Fitting a nanobody to a DUF2141 domain

A protein surface rich in leucine and phenylalanine poses a problem of shape. Those side chains offer no hydrogen-bonding groups, so a binder must fit closely around them and find polar partners in the backbone and in neighboring residues. Such a site, formed from both loops and strands, lies on the target considered here, a DUF2141 domain-containing protein from Flavobacteriales.

The target sequence is: MFSGYSQSIKNKHSLNITVTNFKNTKGSLRVCITDQKNNFLKDCLFSQIVSIEDDNVSLSFENLKNGTYAVSVYHDENNNGILETSGLFGFPSEPFGFSKNPSVRFGPPSFKKSAIIVNNDKNITIKLN

The starting nanobody (VHH) is: QVQLVESGGGLVQAGGSLRLSCAASGRTSSILRMGWFRQAPGKEREFVAAISWSGGTTYYADSVKGRFTISRDNAKNTVYLQMNSLKPEDTAVYYCAAKLRIPEDASPFDWGVYWGQGTQVTVSS

Modelled complex:
């Protein structure tokens, strides 16, 4: 359960996100934003599920107060709410991405490498891996 | 969490042999399998070999079958890769990987895979 989600103390800024590099338009894009290192990749401050109409998806998180945020996304191709994995080591088989497009060569990135400072309206692009 | 330390890389002439080792420390009781990946310059990382911790089932990429042998010593939390009949195309950084059991409350981005820092293998013609 999100604490203080829709009742951010201040309605300050929009974070506009464009997600690119879709392999197909099946299923949906699942989007999670968090403002805390300890919740990164575990819990969302806010989240969205967005339909994929073409090879780009645009979405916004509104009313974000000044702060540091990280965004994680994955293309949930079969709409089961799970990042699918495959193979002997269980690597992700569905596309995923993070704000700032950090390296994912050795697993998911840190909050610090993904974090963006929101102190005005922001536009970011996340490329799916 | 687990730390992996590779050793045994080096320079060898074509047709030669090397033996790689990878020792795991930390939360080793959760290891499900261990294995080796490699990455040549300008290429994507590719699977080489793996071994299940329980049962000892082995897996090999087609390009190394018959030449490489993976084995394990569970008491030492160590896997070995015996590389025979080495070819110049085997030149790469070899990475040890461990797949650990994932906690039931893990996020979708916790793949349970840990990596070593890599060891260079260079095969000269």
């Amino acid at each position: 359960m999100f604490s203080g989600y829709s009742q951010s103390i201040k309605n300050k800024h929009s974070l506009n996100i464009t997600v690119t590099n879709f392999k197909n338009t099946k299923g949906s894009l699942r989007v999670c934003i968090t403002d805390q290192k300890n919740n990164f990749l575990k819990d969302c401050l806010f989240s969205q599920i967005v339909s994929i109409e073409d090879d780009n998806v645009s979405l916004s998180f509104e009313n974000l107060k000044n702060g540091t945020y990280a965004v994680s996304v994955y293309h949930d191709e079969n709409n089961n709410g799970i990042l699918e994995t495959s193979g002997l080591f269980g690597f992700p088989s569905e596309p995923f991405g993070f704000s700032k497009n950090p390296s994912v060569r050795f697993g998911p990135p840190s909050f610090k490498k993904s974090a963006i400072i929101v102190n005005n309206d922001k536009n970011i692009t996340i490329k799916l891996n | 969490q687990v730390q992996l330390v590779e050793s045994g890389g080096g320079l060898v002439q074509a047709g030669g042999s090397l033996r790689l080792s990878c020792a795991a420390s930390g939360r080793t009781s959760s290891i499900l399998r261990m294995g080796w990946f490699r990455q040549a310059p300008g290429k994507e990382r590719e699977f080489v070999a793996a071994i299940s911790w329980s049962g000892g089932t082995t897996y090999y990429a087609d390009s190394v079958k018959g030449r490489f042998t993976i084995s394990r010593d569970n008491a030492k939390n160590t896997v070995y890769l015996q590389m025979n009949s080495l070819k110049p195309e085997d030149t790469a950084v070899y990475y040890c990987a461990a797949k650990l059991r994932i906690p039931e409350d893990a996020s979708p981005f916790d793949w349970g895979v840990y990596w070593g820092q890599g060891t260079q293998v260079t095969v000269s013609s």

Residues are numbered sequentially along each chain, without an antibody numbering scheme. All structures and binding effects are predictions rather than measurements, and they may be mistaken. Each variant is made from, and compared with, the best design so far, called the template.

The substitution K99T, in CDR3, is computed to be unfavorable. Binder K99 lies against target F89 and hydrogen bonds to its backbone, whereas the variant cannot be placed reliably on the target. Threonine is probably too short to do either job. The template keeps K99.

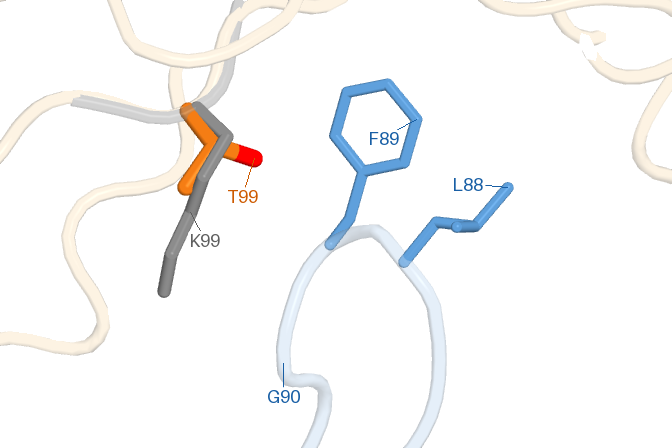
K99T is laid onto the earlier design's pose, with the old side chain gray, the new one orange, and target L88, F89 and G90 blue. Dashes in these pictures mark polar contacts in a single prediction; the text counts only contacts that most of the models share.

In CDR1, S29F/L32I is computed to be about neutral. Neither position touches the target consistently, before or after, so the new side chains apparently have nothing to engage. The template is unchanged.

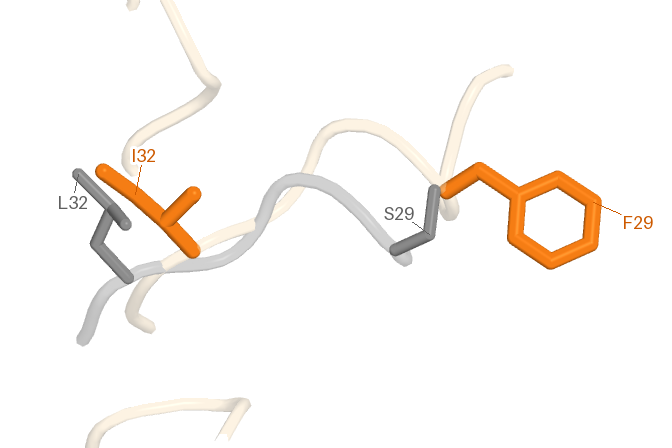
S29F/L32I is shown with no target residue near enough to draw.

The variant R33I/V113I is more likely to bind, by the model, and becomes the template. In CDR1, I33 gives up the arginine's hydrogen bond to the backbone of target L88 but still rests on L88 and F89. In CDR3, I113 meets target F89 and F91 as valine did. Elsewhere, binder K99 loses its hydrogen bond and S107 its packing against target L41. A closer nonpolar fit may outweigh these losses, although neither substitution can be credited alone.

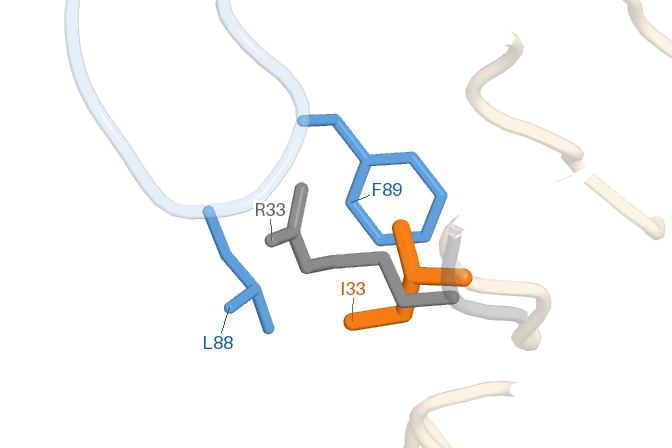
R33I is shown beside target L88 and F89.

A98T, in CDR3, is expected to make little difference. Alanine and threonine both merely graze target F89, which suggests a peripheral position. Binder I113 loses its contact with F89 at no evident cost, and the template retains A98.

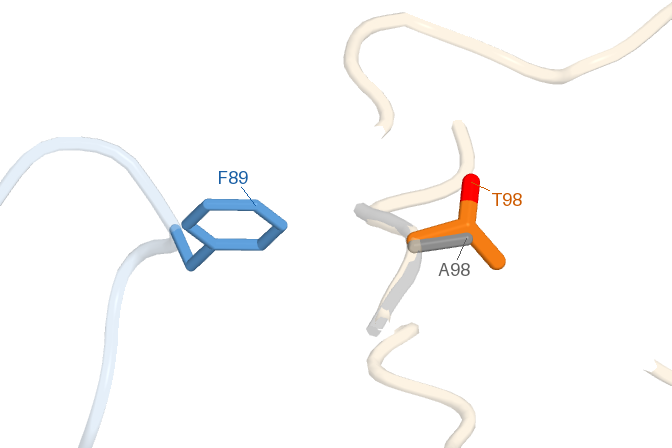
A98T is shown with target F89.

The CDR3 substitution P108M is expected to hurt. Binder P108 sits against target Y74, but with methionine the model finds no dependable arrangement of the complex. Proline restricts the backbone, and the loop may need that restraint in this particular sequence. The substitution is not adopted.

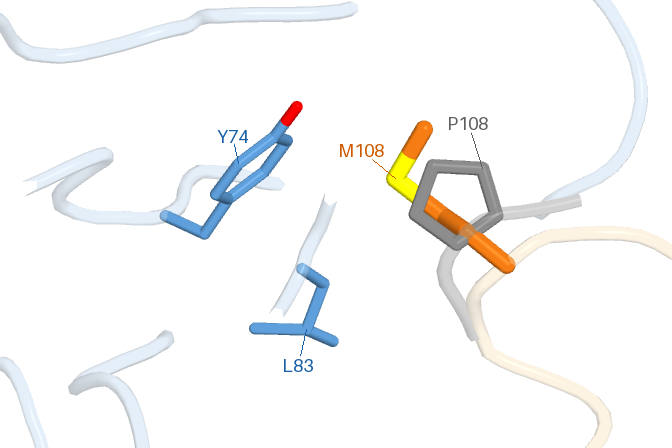
Binder P108M is shown near target Y74 and L83.

T57S/F109W is computed to be favorable, and both substitutions are carried forward. Position 57, in CDR2, makes no lasting contact with either side chain. Position 109, in CDR3, lies among target L41, S72, Y74, L83, F96, F98 and P108, and tryptophan keeps these neighbors while also reaching V73. Its larger ring plausibly fills this mostly hydrophobic pocket more completely, though the paired change leaves room for a contribution from S57.

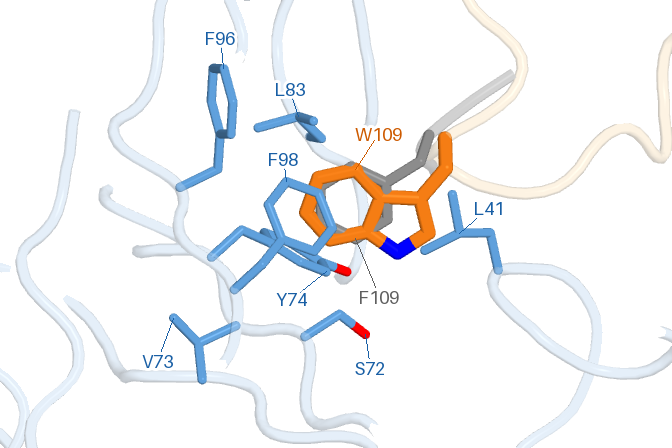
F109W is shown among target L41, S72, V73, Y74, L83, F96 and F98.

S107T, also in CDR3, is expected to help, and it enters the template. Serine and threonine both hydrogen bond to the backbone of target L41, so the contacts do not explain the gain. Threonine's branching may hold the hydroxyl more steadily in place.

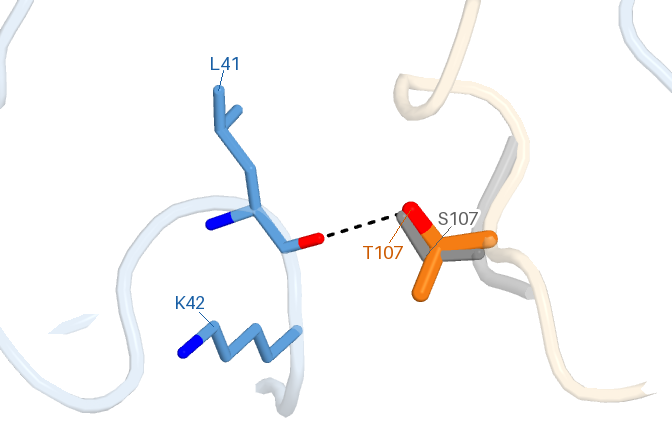
S107T is shown next to target L41 and K42.

The variant I33W/T107S is much less likely to bind, by the model, and is set aside. In the template, I33 touches target L88 and F89, and T107 bonds to the backbone of target L41. The variant has no well-defined binding mode. Restoring serine undoes the preceding gain, but earlier designs docked with S107, so crowding by the bulky W33 probably adds to the damage.

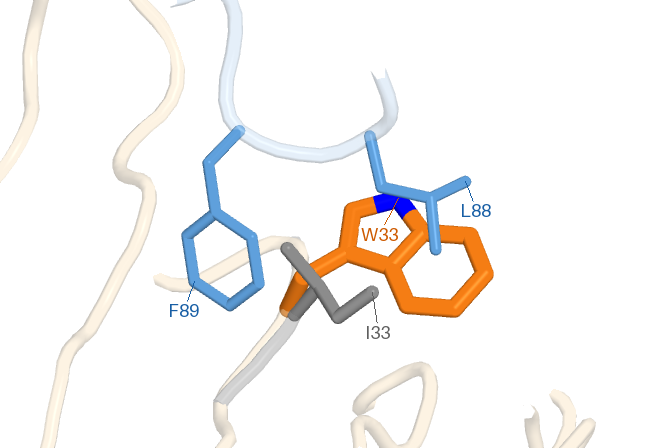
I33W is shown with target L88 and F89.

P108M, made now on the current template, is computed to be favorable and is kept. Where proline touched only target Y74, the long, flexible methionine also reaches I82 and L83. Framework Y95 gains a hydrogen bond to target R105, while binder W109 loses touch with target S72 and V73. Since the earlier attempt, the template has acquired T57S, F109W and S107T. The new neighbors at 107 and 109 may support the loop well enough for methionine's reach to pay off. A substitution's predicted effect can thus reverse with its surroundings.

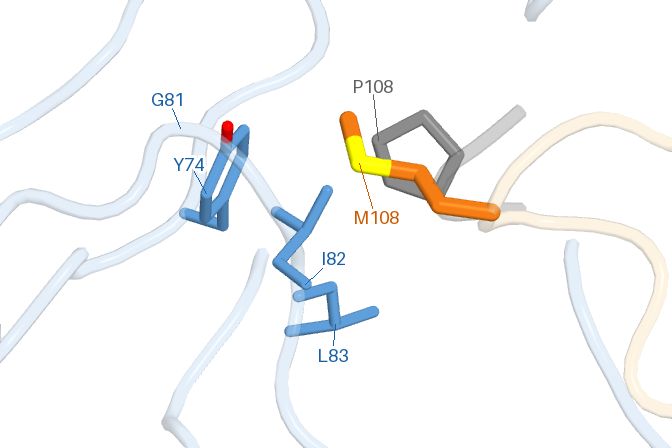
Binder P108M is shown against target Y74, G81, I82 and L83.

Y59V/M108I is expected to hurt. In CDR2, Y59 leans on target L88, whereas the smaller valine makes no consistent contact. In CDR3, isoleucine holds on to target Y74 and L83 but misses I82. Both substitutions shorten a side chain's reach, and either could account for the result. Neither is retained.

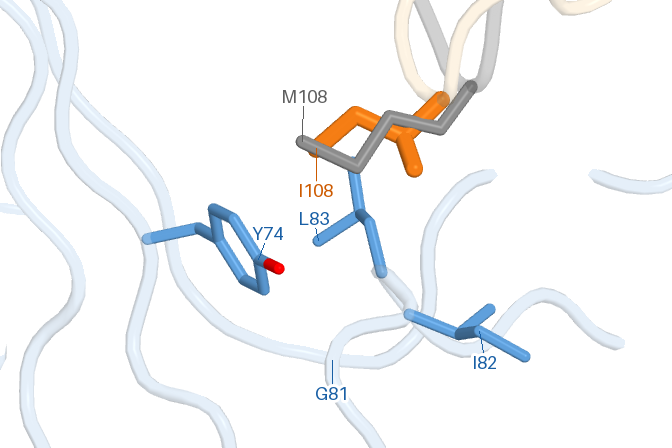
M108I is shown with target Y74, G81, I82 and L83.

The CDR1 pair I33L/G35R is computed to be strongly unfavorable. The template's I33 covers target L88 and F89, and G35 just brushes F89, but the variant yields no trustworthy complex. A large, charged arginine probably fits poorly beside that phenyl ring, although the altered branching at 33 may also matter. The template stands.

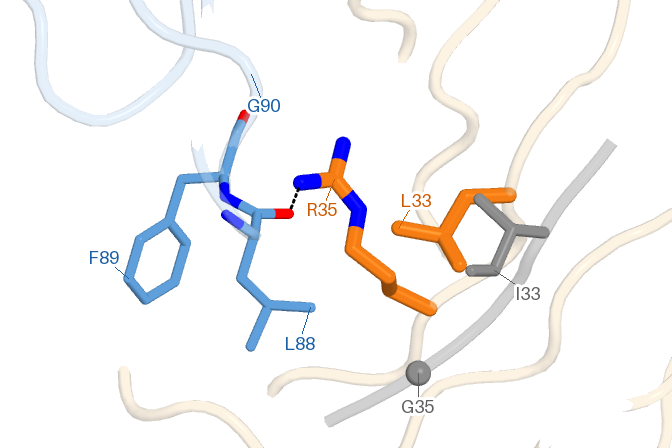
I33L/G35R is shown alongside target L88, F89 and G90.

With W109F, the nanobody is far less likely to bind, by the model, so tryptophan stays. W109 contacts target L41, Y74, L83, F96, F98 and P108, and shrinking the ring leaves the docking uncertain. Phenylalanine was tolerated when the binder had proline at 108, yet both variants that combine M108 with F109 lack a settled pose. This suggests that methionine is useful only with the larger ring beside it.

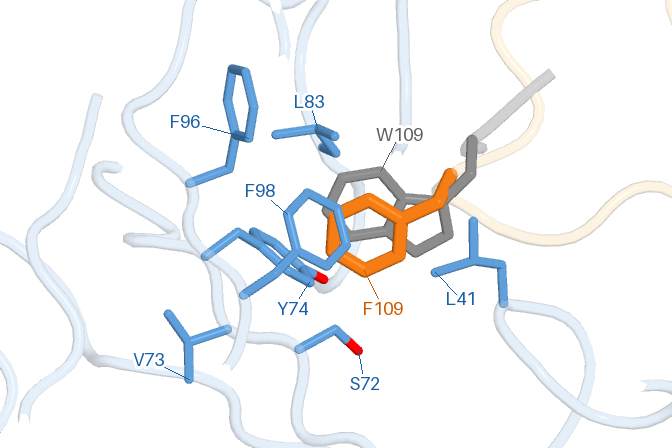
W109F is shown amid target L41, S72, V73, Y74, L83, F96 and F98.

T107I is expected to hurt considerably and is discarded. In this template, T107 both touches target K42 and hydrogen bonds to the L41 backbone. Isoleucine preserves the K42 contact but loses the bond, and binder M108 slips away from target I82. Because isoleucine is branched like threonine, the missing hydroxyl is the likeliest cause.

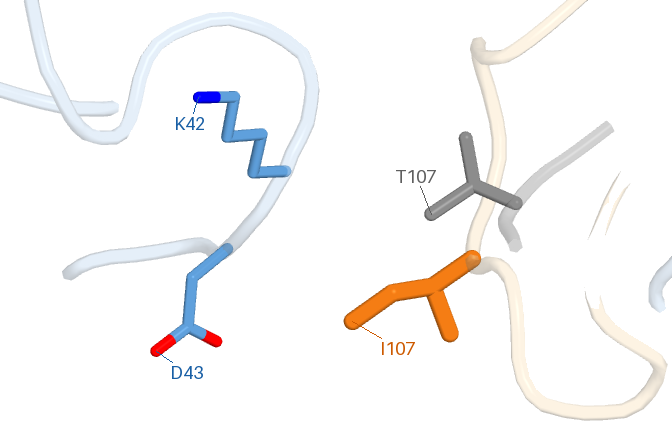
T107I is shown near target K42 and D43, with the old binder laid onto the new pose.

G35S, in CDR1, is computed to be highly unfavorable. Serine presses on target F89, which glycine only skimmed, while binder A50 loses its own contact with that residue. Glycine seems to leave a space for the ring that even a small side chain obstructs, which would also fit the result with arginine. G35 is retained.

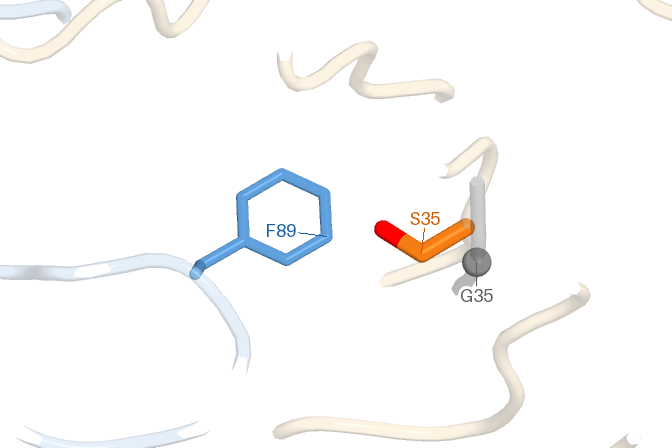
G35S is shown beside target F89.

The CDR3 substitution W111Y makes the design much less likely to bind, by the model. Tryptophan spans target L83, P92, F96, G107 and P108, whereas tyrosine no longer reaches F96 or G107. A single ring appears too small to cover this patch, and the template keeps W111.

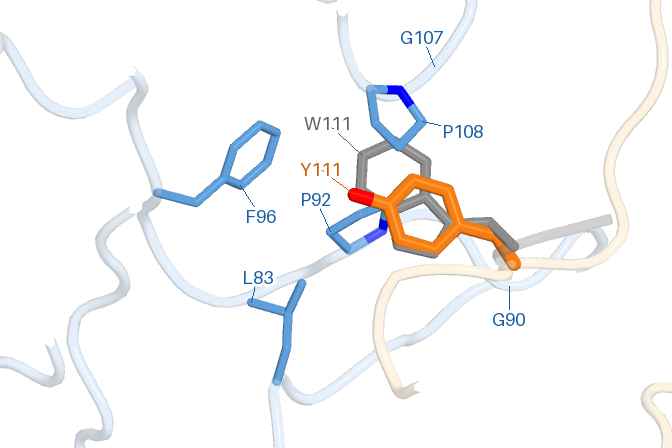
W111Y is shown with target L83, G90, P92, F96, G107 and P108.

The best design overall carries R33I/T57S/S107T/P108M/F109W/V113I and is much more likely to bind than the starting nanobody, by the model. Its interface is predicted with confidence.

Its sequence is: QVQLVESGGGLVQAGGSLRLSCAASGRTSSILIMGWFRQAPGKEREFVAAISWSGGSTYYADSVKGRFTISRDNAKNTVYLQMNSLKPEDTAVYYCAAKLRIPEDATMWDWGIYWGQGTQVTVSS

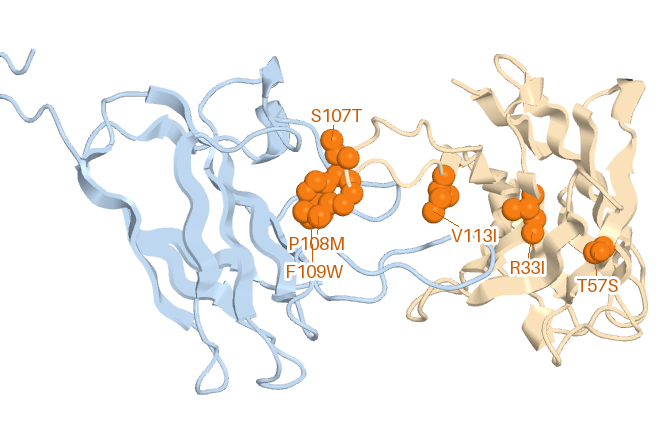
The whole final complex is shown with the target pale blue, the binder pale orange, and side chains that differ from the start as orange spheres.

Against this target, the predictions favor a CDR3 with large nonpolar side chains. Tryptophan at 109 occupies the pocket lined by target L41, Y74, L83, F96 and F98, and tryptophan at 111 covers the adjoining patch around target P92. Methionine at 108 extends toward target I82, but is favored only in designs that have W109. Position 107 is best served by threonine, which can hydrogen bond to the backbone of target L41.

For the target loop bearing L88, F89 and F91, the predictions favor a hydrophobic cradle with room at its base. Binder I33, F37, F47, Y59, I113 and W115 supply the packing, G35, A50 and A97 stay small, and K99 reaches the loop's backbone. Framework Q39, R45 and Y95 add hydrogen bonds to target R105, though no variant tests them. The changes to avoid, by the model, are a side chain at 35, smaller rings at 109 or 111, loss of the hydroxyl at 107, a short residue at 99 and, less certainly, great bulk at 33 or a small residue at 59.